# Side-chain substitutions in a minibinder against a bacterial antibiotic biosynthesis monooxygenase

Target sequence: MIIRVWRGWTTPENADAYEALLREEITGESVNGEQTPGMLGIDVMRHDPDAGDGVIGGGGASSAAAEVEFSTIMYFFDWDAVRAFAGEEVFTAVVPDADRALLTRWDERSRHYDLLSRNGQWKTLAEG

Starting binder sequence: SRFYGKMSPKMKKALEDAIEYVKKNGLTWDDMDKIFDWIKKNYPGLTKDEISMILAEIFEKFF

Here is the predicted structure of the unmutated complex.
């Protein structure tokens, strides 16, 4: 199983609009459709600079210079599945024009990992 | 669910049988190649894309 990771950054002003765009795109045919059947799942994450720091009362340096980070984690069955999504230039990030209009910067290349371990409880299958 | 409503009756049967195979053998996300090979063996008329849709359903619900 291949894990494809990408990051993009917005201004604070564009962050909510970009989150909404990402939520729409991950339900669309380009990601979730029959043309990408080997894409097994996607996680999307957001980091606001203030979310982890516990800043209360606003107005701090984080609001003036901060970027909002988005990360996508895609799960692919194999490299054929990655090629079906990304094309022959598999390491090049897929960044639509609508995304580029809201992003300050992004990874031009997506990073790929072999999934070595995943710990968790399975959904109970016996009493569904 | 991404694909269930788009599955043929054969694909739905293959999904049901694959879920039972996963349960009986205690398979995990680490066994996706094994599940693929098992479906291909038991349902040789299914394409790689059709089997990948079945694997996506298993991953969504169980992994």
């Amino acid at each position: 199983m291949i894990i494809r990771v990408w990051r993009g950054w917005t201004t604070p002003e564009n962050a909510d609009a970009y989150e909404a765009l990402l939520r729409e795109e991950i339900t669309g045919e380009s990601v979730n459709g029959e043309q990408t059947p080997g894409m097994l799942g996607i996680d999307v994450m957001r980091h606001d600079p203030d979310a982890g720091d516990g800043v209360i009362g606003g107005g701090g340096a984080s609001s003036a210079a901060a970027e909002v980070e988005f990360s996508t984690i895609m799960y692919f069955f194999d490299w054929d599945a990655v090629r079906a999504f990304a094309g022959e230039e598999v390491f090049t990030a897929v960044v639509p024009d609508a995304d580029r209009a809201l992003l300050t910067r992004w990874d031009e290349r997506s990073r790929h990992y072999d999934l070595l371990s995943r710990n968790g409880q399975w959904k109970t299958l016996a009493e569904g | 669910s991404r694909f269930y409503g788009k599955m043929s009756p054969k694909m739905k049967k293959a999904l049901e049988d694959a879920i039972e195979y996963v349960k009986k053998n205690g398979l995990t996300w680490d066994d996706m190649d094994k599940i693929f090979d098992w479906i291909k063996k038991n349902y040789p008329g299914l394409t790689k894309d059709e089997i990948s849709m079945i694997l996506a359903e298993i991953f969504e619900k169980f992994f």

The site on this monooxygenase combines strands and loops. Target L40 and Y75, both in strands, form a largely nonpolar surface with loop residues M1, P37 and F77. Alongside lies a target loop running from L115 to T124.

The binder is a helical protein of 63 residues. Its third and fourth helices cover the nonpolar surface, while the loop before the third helix and the C-terminus meet that target loop. All structures and binding effects described here are computational predictions, not laboratory measurements.

## F3->R + S52->F

Calculations indicate that F3->R + S52->F favors complex formation relative to the starting design. In the fourth helix, binder S52 touches only target P37, whereas F52 spans P37, G38 and F77. In the first helix, binder F3 rests against target G33, E34 and P37, while R3 merely grazes Q35.

The binder repositions, bringing its M32 against target L40 and losing the salt bridge from its K48 to target D78. The new ring plausibly buries more nonpolar surface, but neither substitution is tested alone. Both are carried forward.

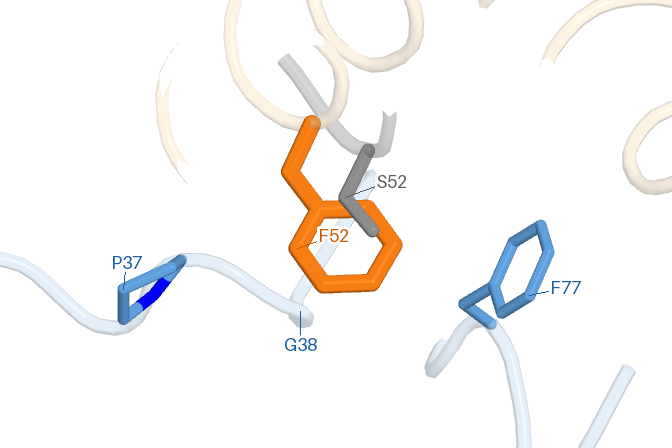
Binder S52->F beside target P37, G38 and F77, with the old side chain gray, the new one orange and target residues blue. Each close-up shows one of several predicted models, with close polar atoms joined by dashes; a bond that most other predictions lack is treated as absent in the text.

## R2->M

As for R2->M, the mutant is predicted to bind about as well as the best design so far. Binder R2, in the first helix, hydrogen-bonds to target T27, while methionine finds no lasting partner. That bond apparently contributes little, perhaps because water competes for it. The binder keeps R2.

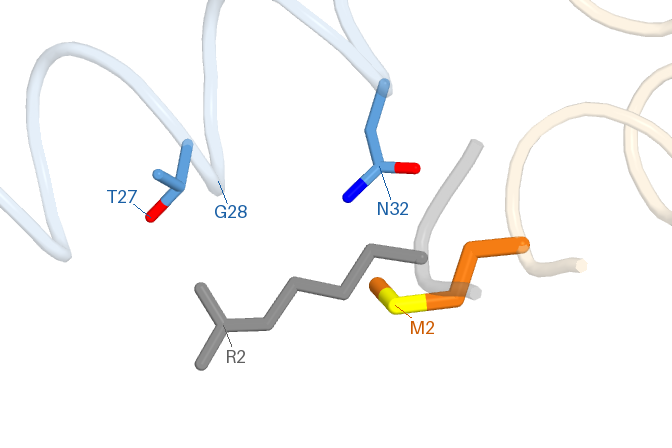
Binder R2->M with target T27, G28 and N32.

## A56->L

In silico, the affinity of the A56->L mutant falls far below that of the best design so far. Binder A56, in the fourth helix, sets its methyl group against target L40. With leucine, the binder cannot be placed reliably, so its new contacts are unknown. The likely cause is too little room for a larger side chain.

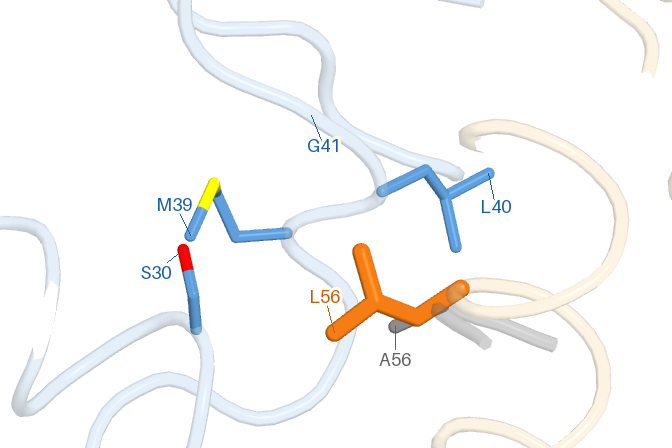
Binder A56->L with target S30, M39, L40 and G41.

## D33->I

The D33->I mutant shows poorer predicted binding than the best design so far. Both side chains lie against target F77 from the binder's third helix, so the contacts do not explain the decline. An aromatic neighbor is evidently no guarantee that a more hydrophobic residue will help.

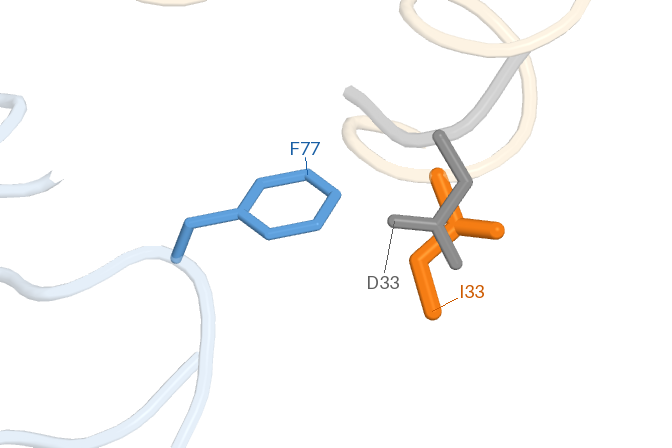
Binder D33->I beside target F77.

## F52->L + E57->D

With the best design so far as the baseline, F52->L + E57->D lowers computed affinity. Binder L52 still reaches target P37, G38 and F77, and neither acid at position 57 engages the target persistently. A salt bridge appears between binder K48 and target D80.

Leucine may fit the patch less well than a flat ring, or aspartate, a poorer helix former than glutamate, may weaken the fourth helix. The two effects cannot be separated.

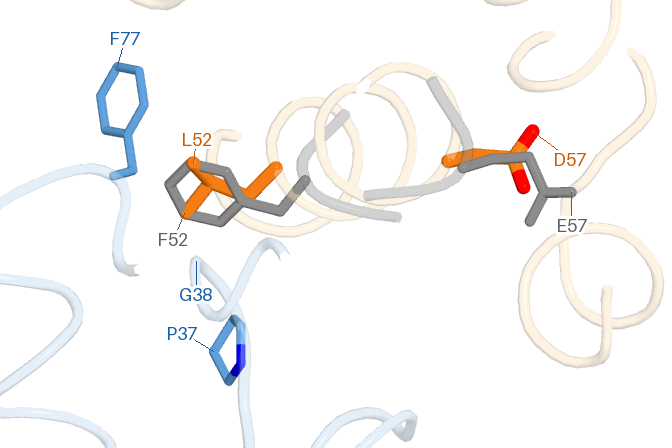
Binder F52->L + E57->D with target P37, G38 and F77.

## F59->L

The prediction for F59->L is a probable impairment, and a large one, against the best design so far. Binder F59, in the fourth helix, nestles among target M1, L40, G41 and Y75. Leucine retains only L40 and Y75, suggesting that it underfills this space. New contacts from binder W29 to target M1, and from binder F52 and L55 to target L40, do not compensate.

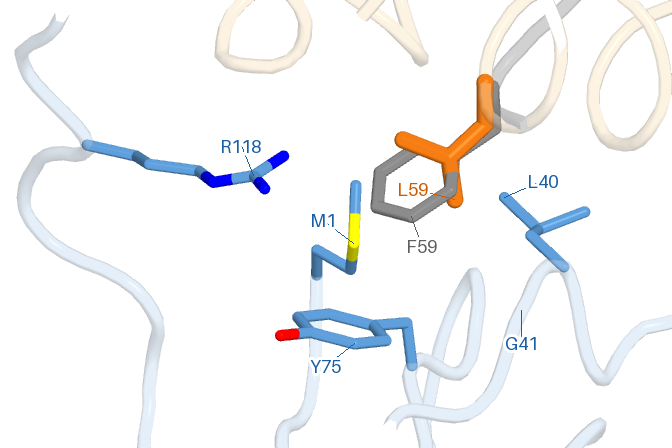
Binder F59->L among target M1, L40, G41, Y75 and R118.

## F36->Y + F52->Y

Calculations indicate that F36->Y + F52->Y disfavors complex formation compared with the best design so far. Each substitution adds a hydroxyl to a ring bordering target F77, and both rings keep their partners. Binder Y52 even gains a hydrogen bond to target D78, and binder K48 pairs with target D80.

The contacts therefore offer no clear explanation. Stripping water from either hydroxyl may cost more than the new interactions return.

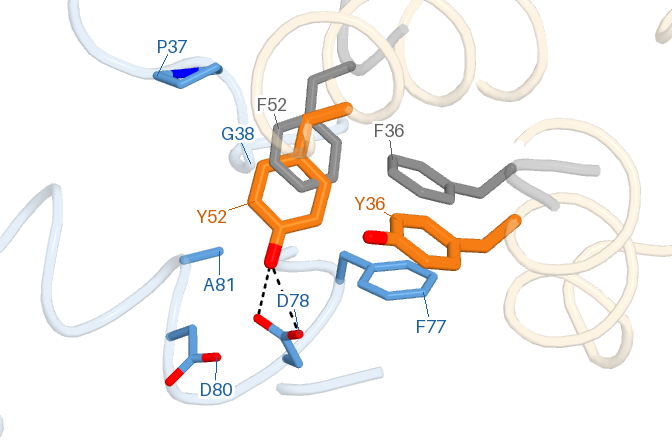
Binder F36->Y + F52->Y with target P37, G38, F77, D78 and D80.

## V22->P

As for V22->P, the mutant is expected to bind worse than the best design so far. Position 22, in the binder's second helix, has no stable partner on the target in either form. Proline lacks the amide hydrogen that a helix needs, so it probably acts by distorting the fold. Consistent with this, the binder sits differently, and its W29 leaves target L115, L116 and S117 for W122.

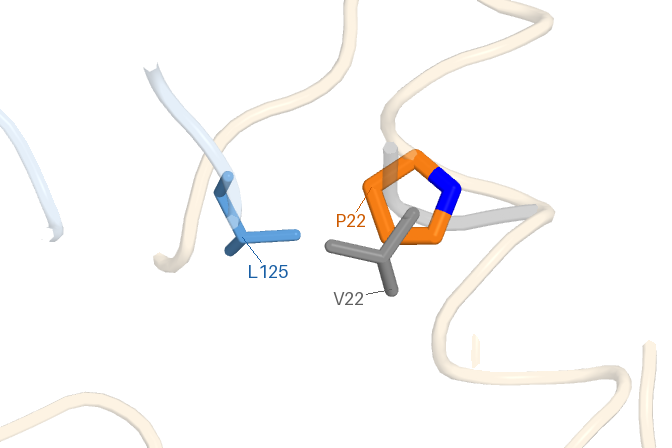
Binder V22->P with target L125, the old binder superposed on the new pose.

## F62->L

In silico, the affinity of the F62->L mutant improves greatly over the best design so far. Binder F62, at the end of the fourth helix, leans on target L125, whereas leucine makes no persistent contact.

The gains appear elsewhere. Binder T28 meets target Q121, and binder W29 reaches target M1 and hydrogen-bonds to the Q121 backbone. Removing the bulky ring may let the target loop settle against the binder loop. L62 is carried forward with R3 and F52.

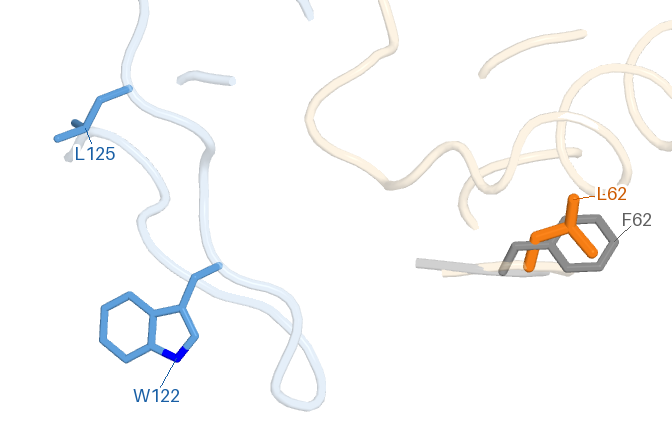
Binder F62->L with target W122 and L125.

## F63->E

The F63->E mutant shows much poorer modelled binding than the best design so far. Binder F63, the C-terminal residue, uses its backbone to hydrogen-bond to target R118 and N119. Glutamate loses these bonds and lies against target K123, while binder W29 and D33 part from target M1 and F77, respectively.

A side chain can matter even when the bonds come from the backbone. The ring may orient the terminus, or the added charge may draw it away.

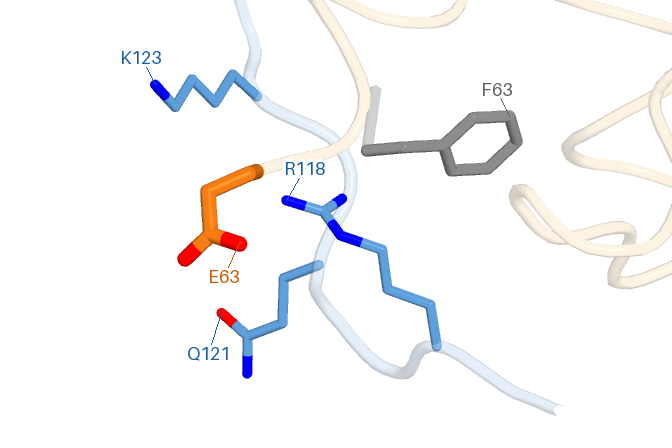
Binder F63->E with target R118, Q121 and K123, the old binder superposed on the new pose.

## W29->F

Taking the best design so far as the baseline, W29->F lowers predicted affinity. From its loop, binder W29 contacts target M1, L115 through R118, and K123, and hydrogen-bonds to the Q121 backbone. Phenylalanine touches target L115, S117, R118 and Q121 but forfeits the rest, including the bond. Its smaller ring, which has no NH donor, seems only a partial replacement for indole.

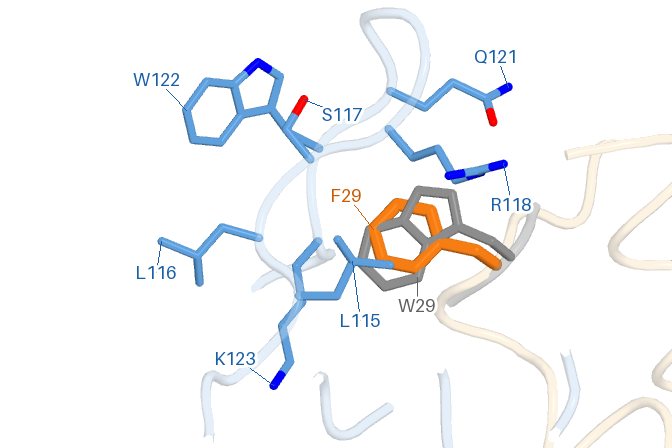
Binder W29->F beside target L115 through R118, Q121 and K123.

## F52->M

The prediction for F52->M is a probable wash against the best design so far. Binder M52 holds target G38 and F77 but releases P37, and binder R2 picks up a contact with target E29. A long, flexible nonpolar side chain can apparently stand in for the ring, so aromaticity is not essential here. F52 stays.

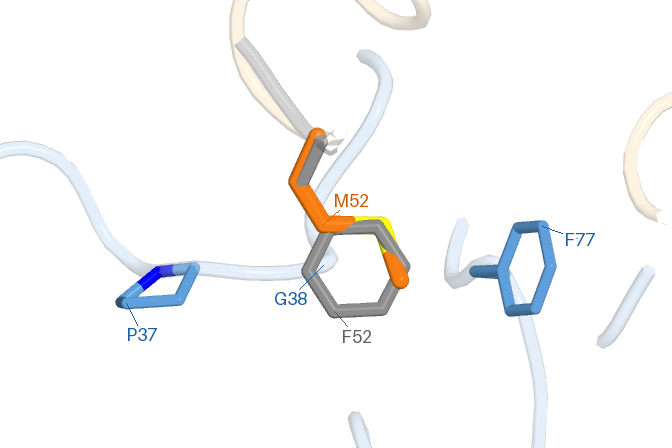
Binder F52->M with target P37, G38 and F77.

## R2->A + F52->M

Calculations indicate that R2->A + F52->M makes complex formation less favorable than for the best design so far. Binder A2 touches target E29 in place of arginine's hydrogen bond to the T27 backbone. Binder M52 again covers target G38 and F77, while binder D33 loses F77.

Since F52->M alone is neutral, the loss points to alanine or to the combination. The missing bond is unlikely to be the whole cause, because R2->M also removes it; side-chain length may matter.

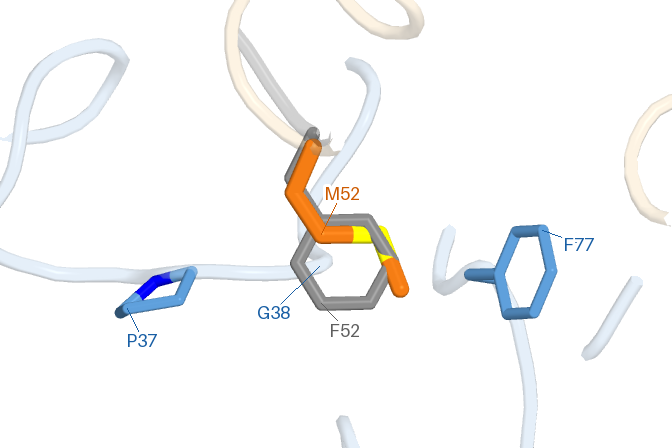
The F52->M substitution of this double mutant, with target P37, G38 and F77.

## T28->V

As for T28->V, the mutant ends up with far weaker predicted binding than the best design so far. Valine nearly preserves threonine's shape but replaces its hydroxyl with a methyl. This binder loop position loses its contact with target Q121, and neighboring binder W29 loses target M1. The hydroxyl may organize the loop that presents W29, although the contacts do not establish this.

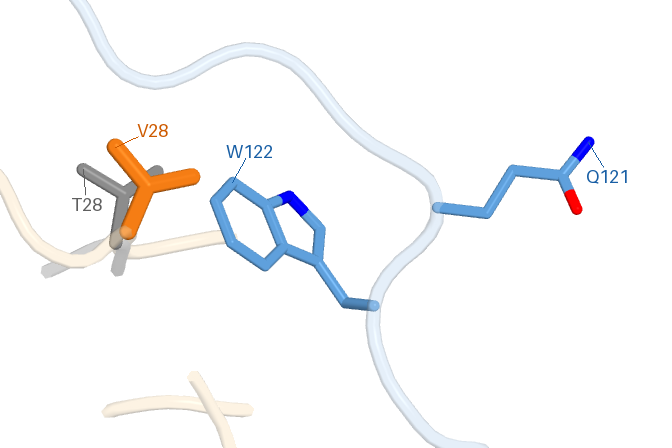
Binder T28->V near target Q121 and W122.

## W29->M

In silico, the affinity of the W29->M mutant declines sharply from the best design so far. Methionine still lies along target L115 through R118 but gives up M1, K123 and the bond to the Q121 backbone. Binder T28 also separates from target Q121. The order of tryptophan, then phenylalanine, then methionine suggests that both a broad ring and a hydrogen-bond donor are useful here.

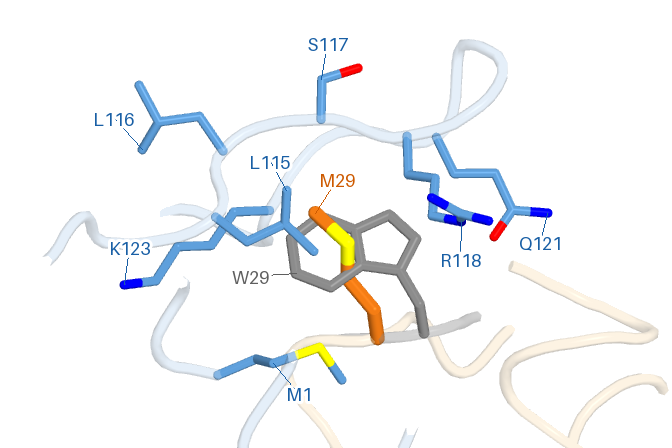
Binder W29->M with target M1, L115 through R118, Q121 and K123.

## F59->W

The F59->W mutant shows essentially unchanged computed binding relative to the best design so far. Tryptophan keeps the current partners of binder F59, namely target M1, L40, Y75 and R118, while binder W29 and M32 lose touch with target M1. The space seems to accept a larger ring without rewarding it, and F59 is retained.

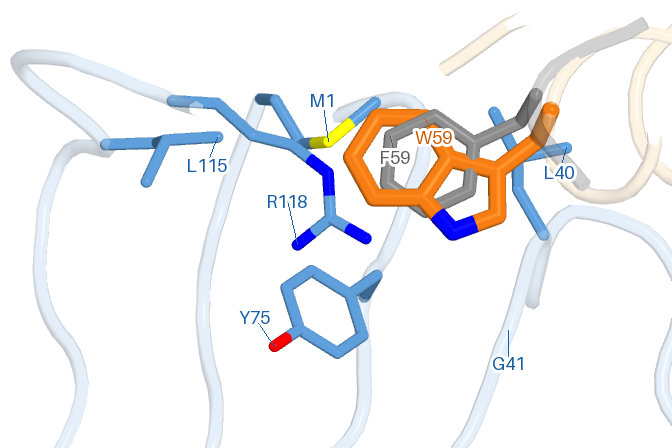
Binder F59->W among target M1, L40, Y75 and R118.

## F59->V + F63->L

With the best design so far as the baseline, F59->V + F63->L greatly lowers predicted affinity. Binder V59 only brushes target L40 and W122. Binder L63 skims target R118, W122 and K123, without the former backbone hydrogen bonds. The binder moves, its T28 leaving target Q121 and its W29 leaving target L116 and S117.

The loss cannot be apportioned, but it agrees with the earlier mutants that remove either ring.

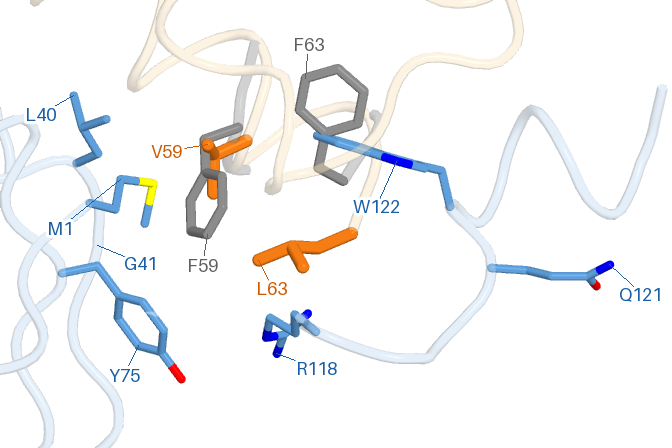
Binder F59->V + F63->L with target M1, L40, Y75, R118 and W122.

## The resulting design

The best design overall carries F3->R + S52->F + F62->L. It is predicted to bind far better than the starting design, and its interface is modelled with confidence.

Final binder sequence: SRRYGKMSPKMKKALEDAIEYVKKNGLTWDDMDKIFDWIKKNYPGLTKDEIFMILAEIFEKLF

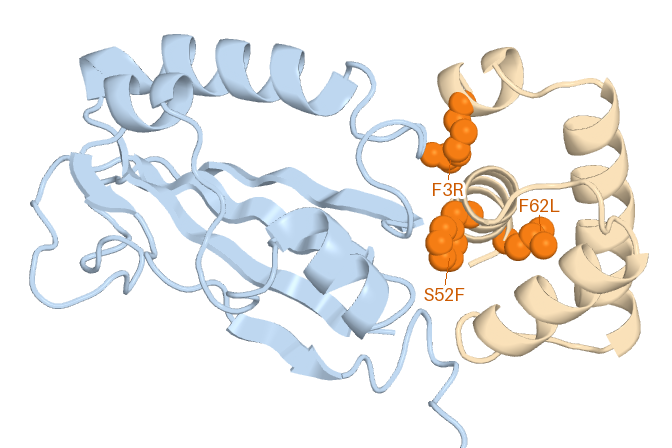
The final complex, with the target pale blue, the binder pale orange and the side chains that differ from the start as orange spheres.

## What this target wants from a binder

On the nonpolar surface, the predictions favor side chains matched to the available space. Binder position 59 needs an aromatic ring, phenylalanine or tryptophan, against target M1, L40 and Y75. Position 52 suits phenylalanine or methionine over target G38 and F77, and position 56 favors small alanine opposite target L40. Binder M32, D33, F36 and L55 also surround target F77.

Along the target loop, the predictions favor binder W29 for its breadth and its bond to the target Q121 backbone, with threonine at position 28. They also favor a terminal F63, whose backbone meets target R118 and N119, and leucine over phenylalanine at binder position 62, apparently an indirect benefit.

The binder changes they disfavor are bulk at 56, smaller side chains at 29 or 59, glutamate at 63, proline in the second helix, and hydrophobic replacements for T28 or D33. Paired tyrosines at 36 and 52 are also disfavored despite an added hydrogen bond, so more contacts alone do not ensure better predicted binding.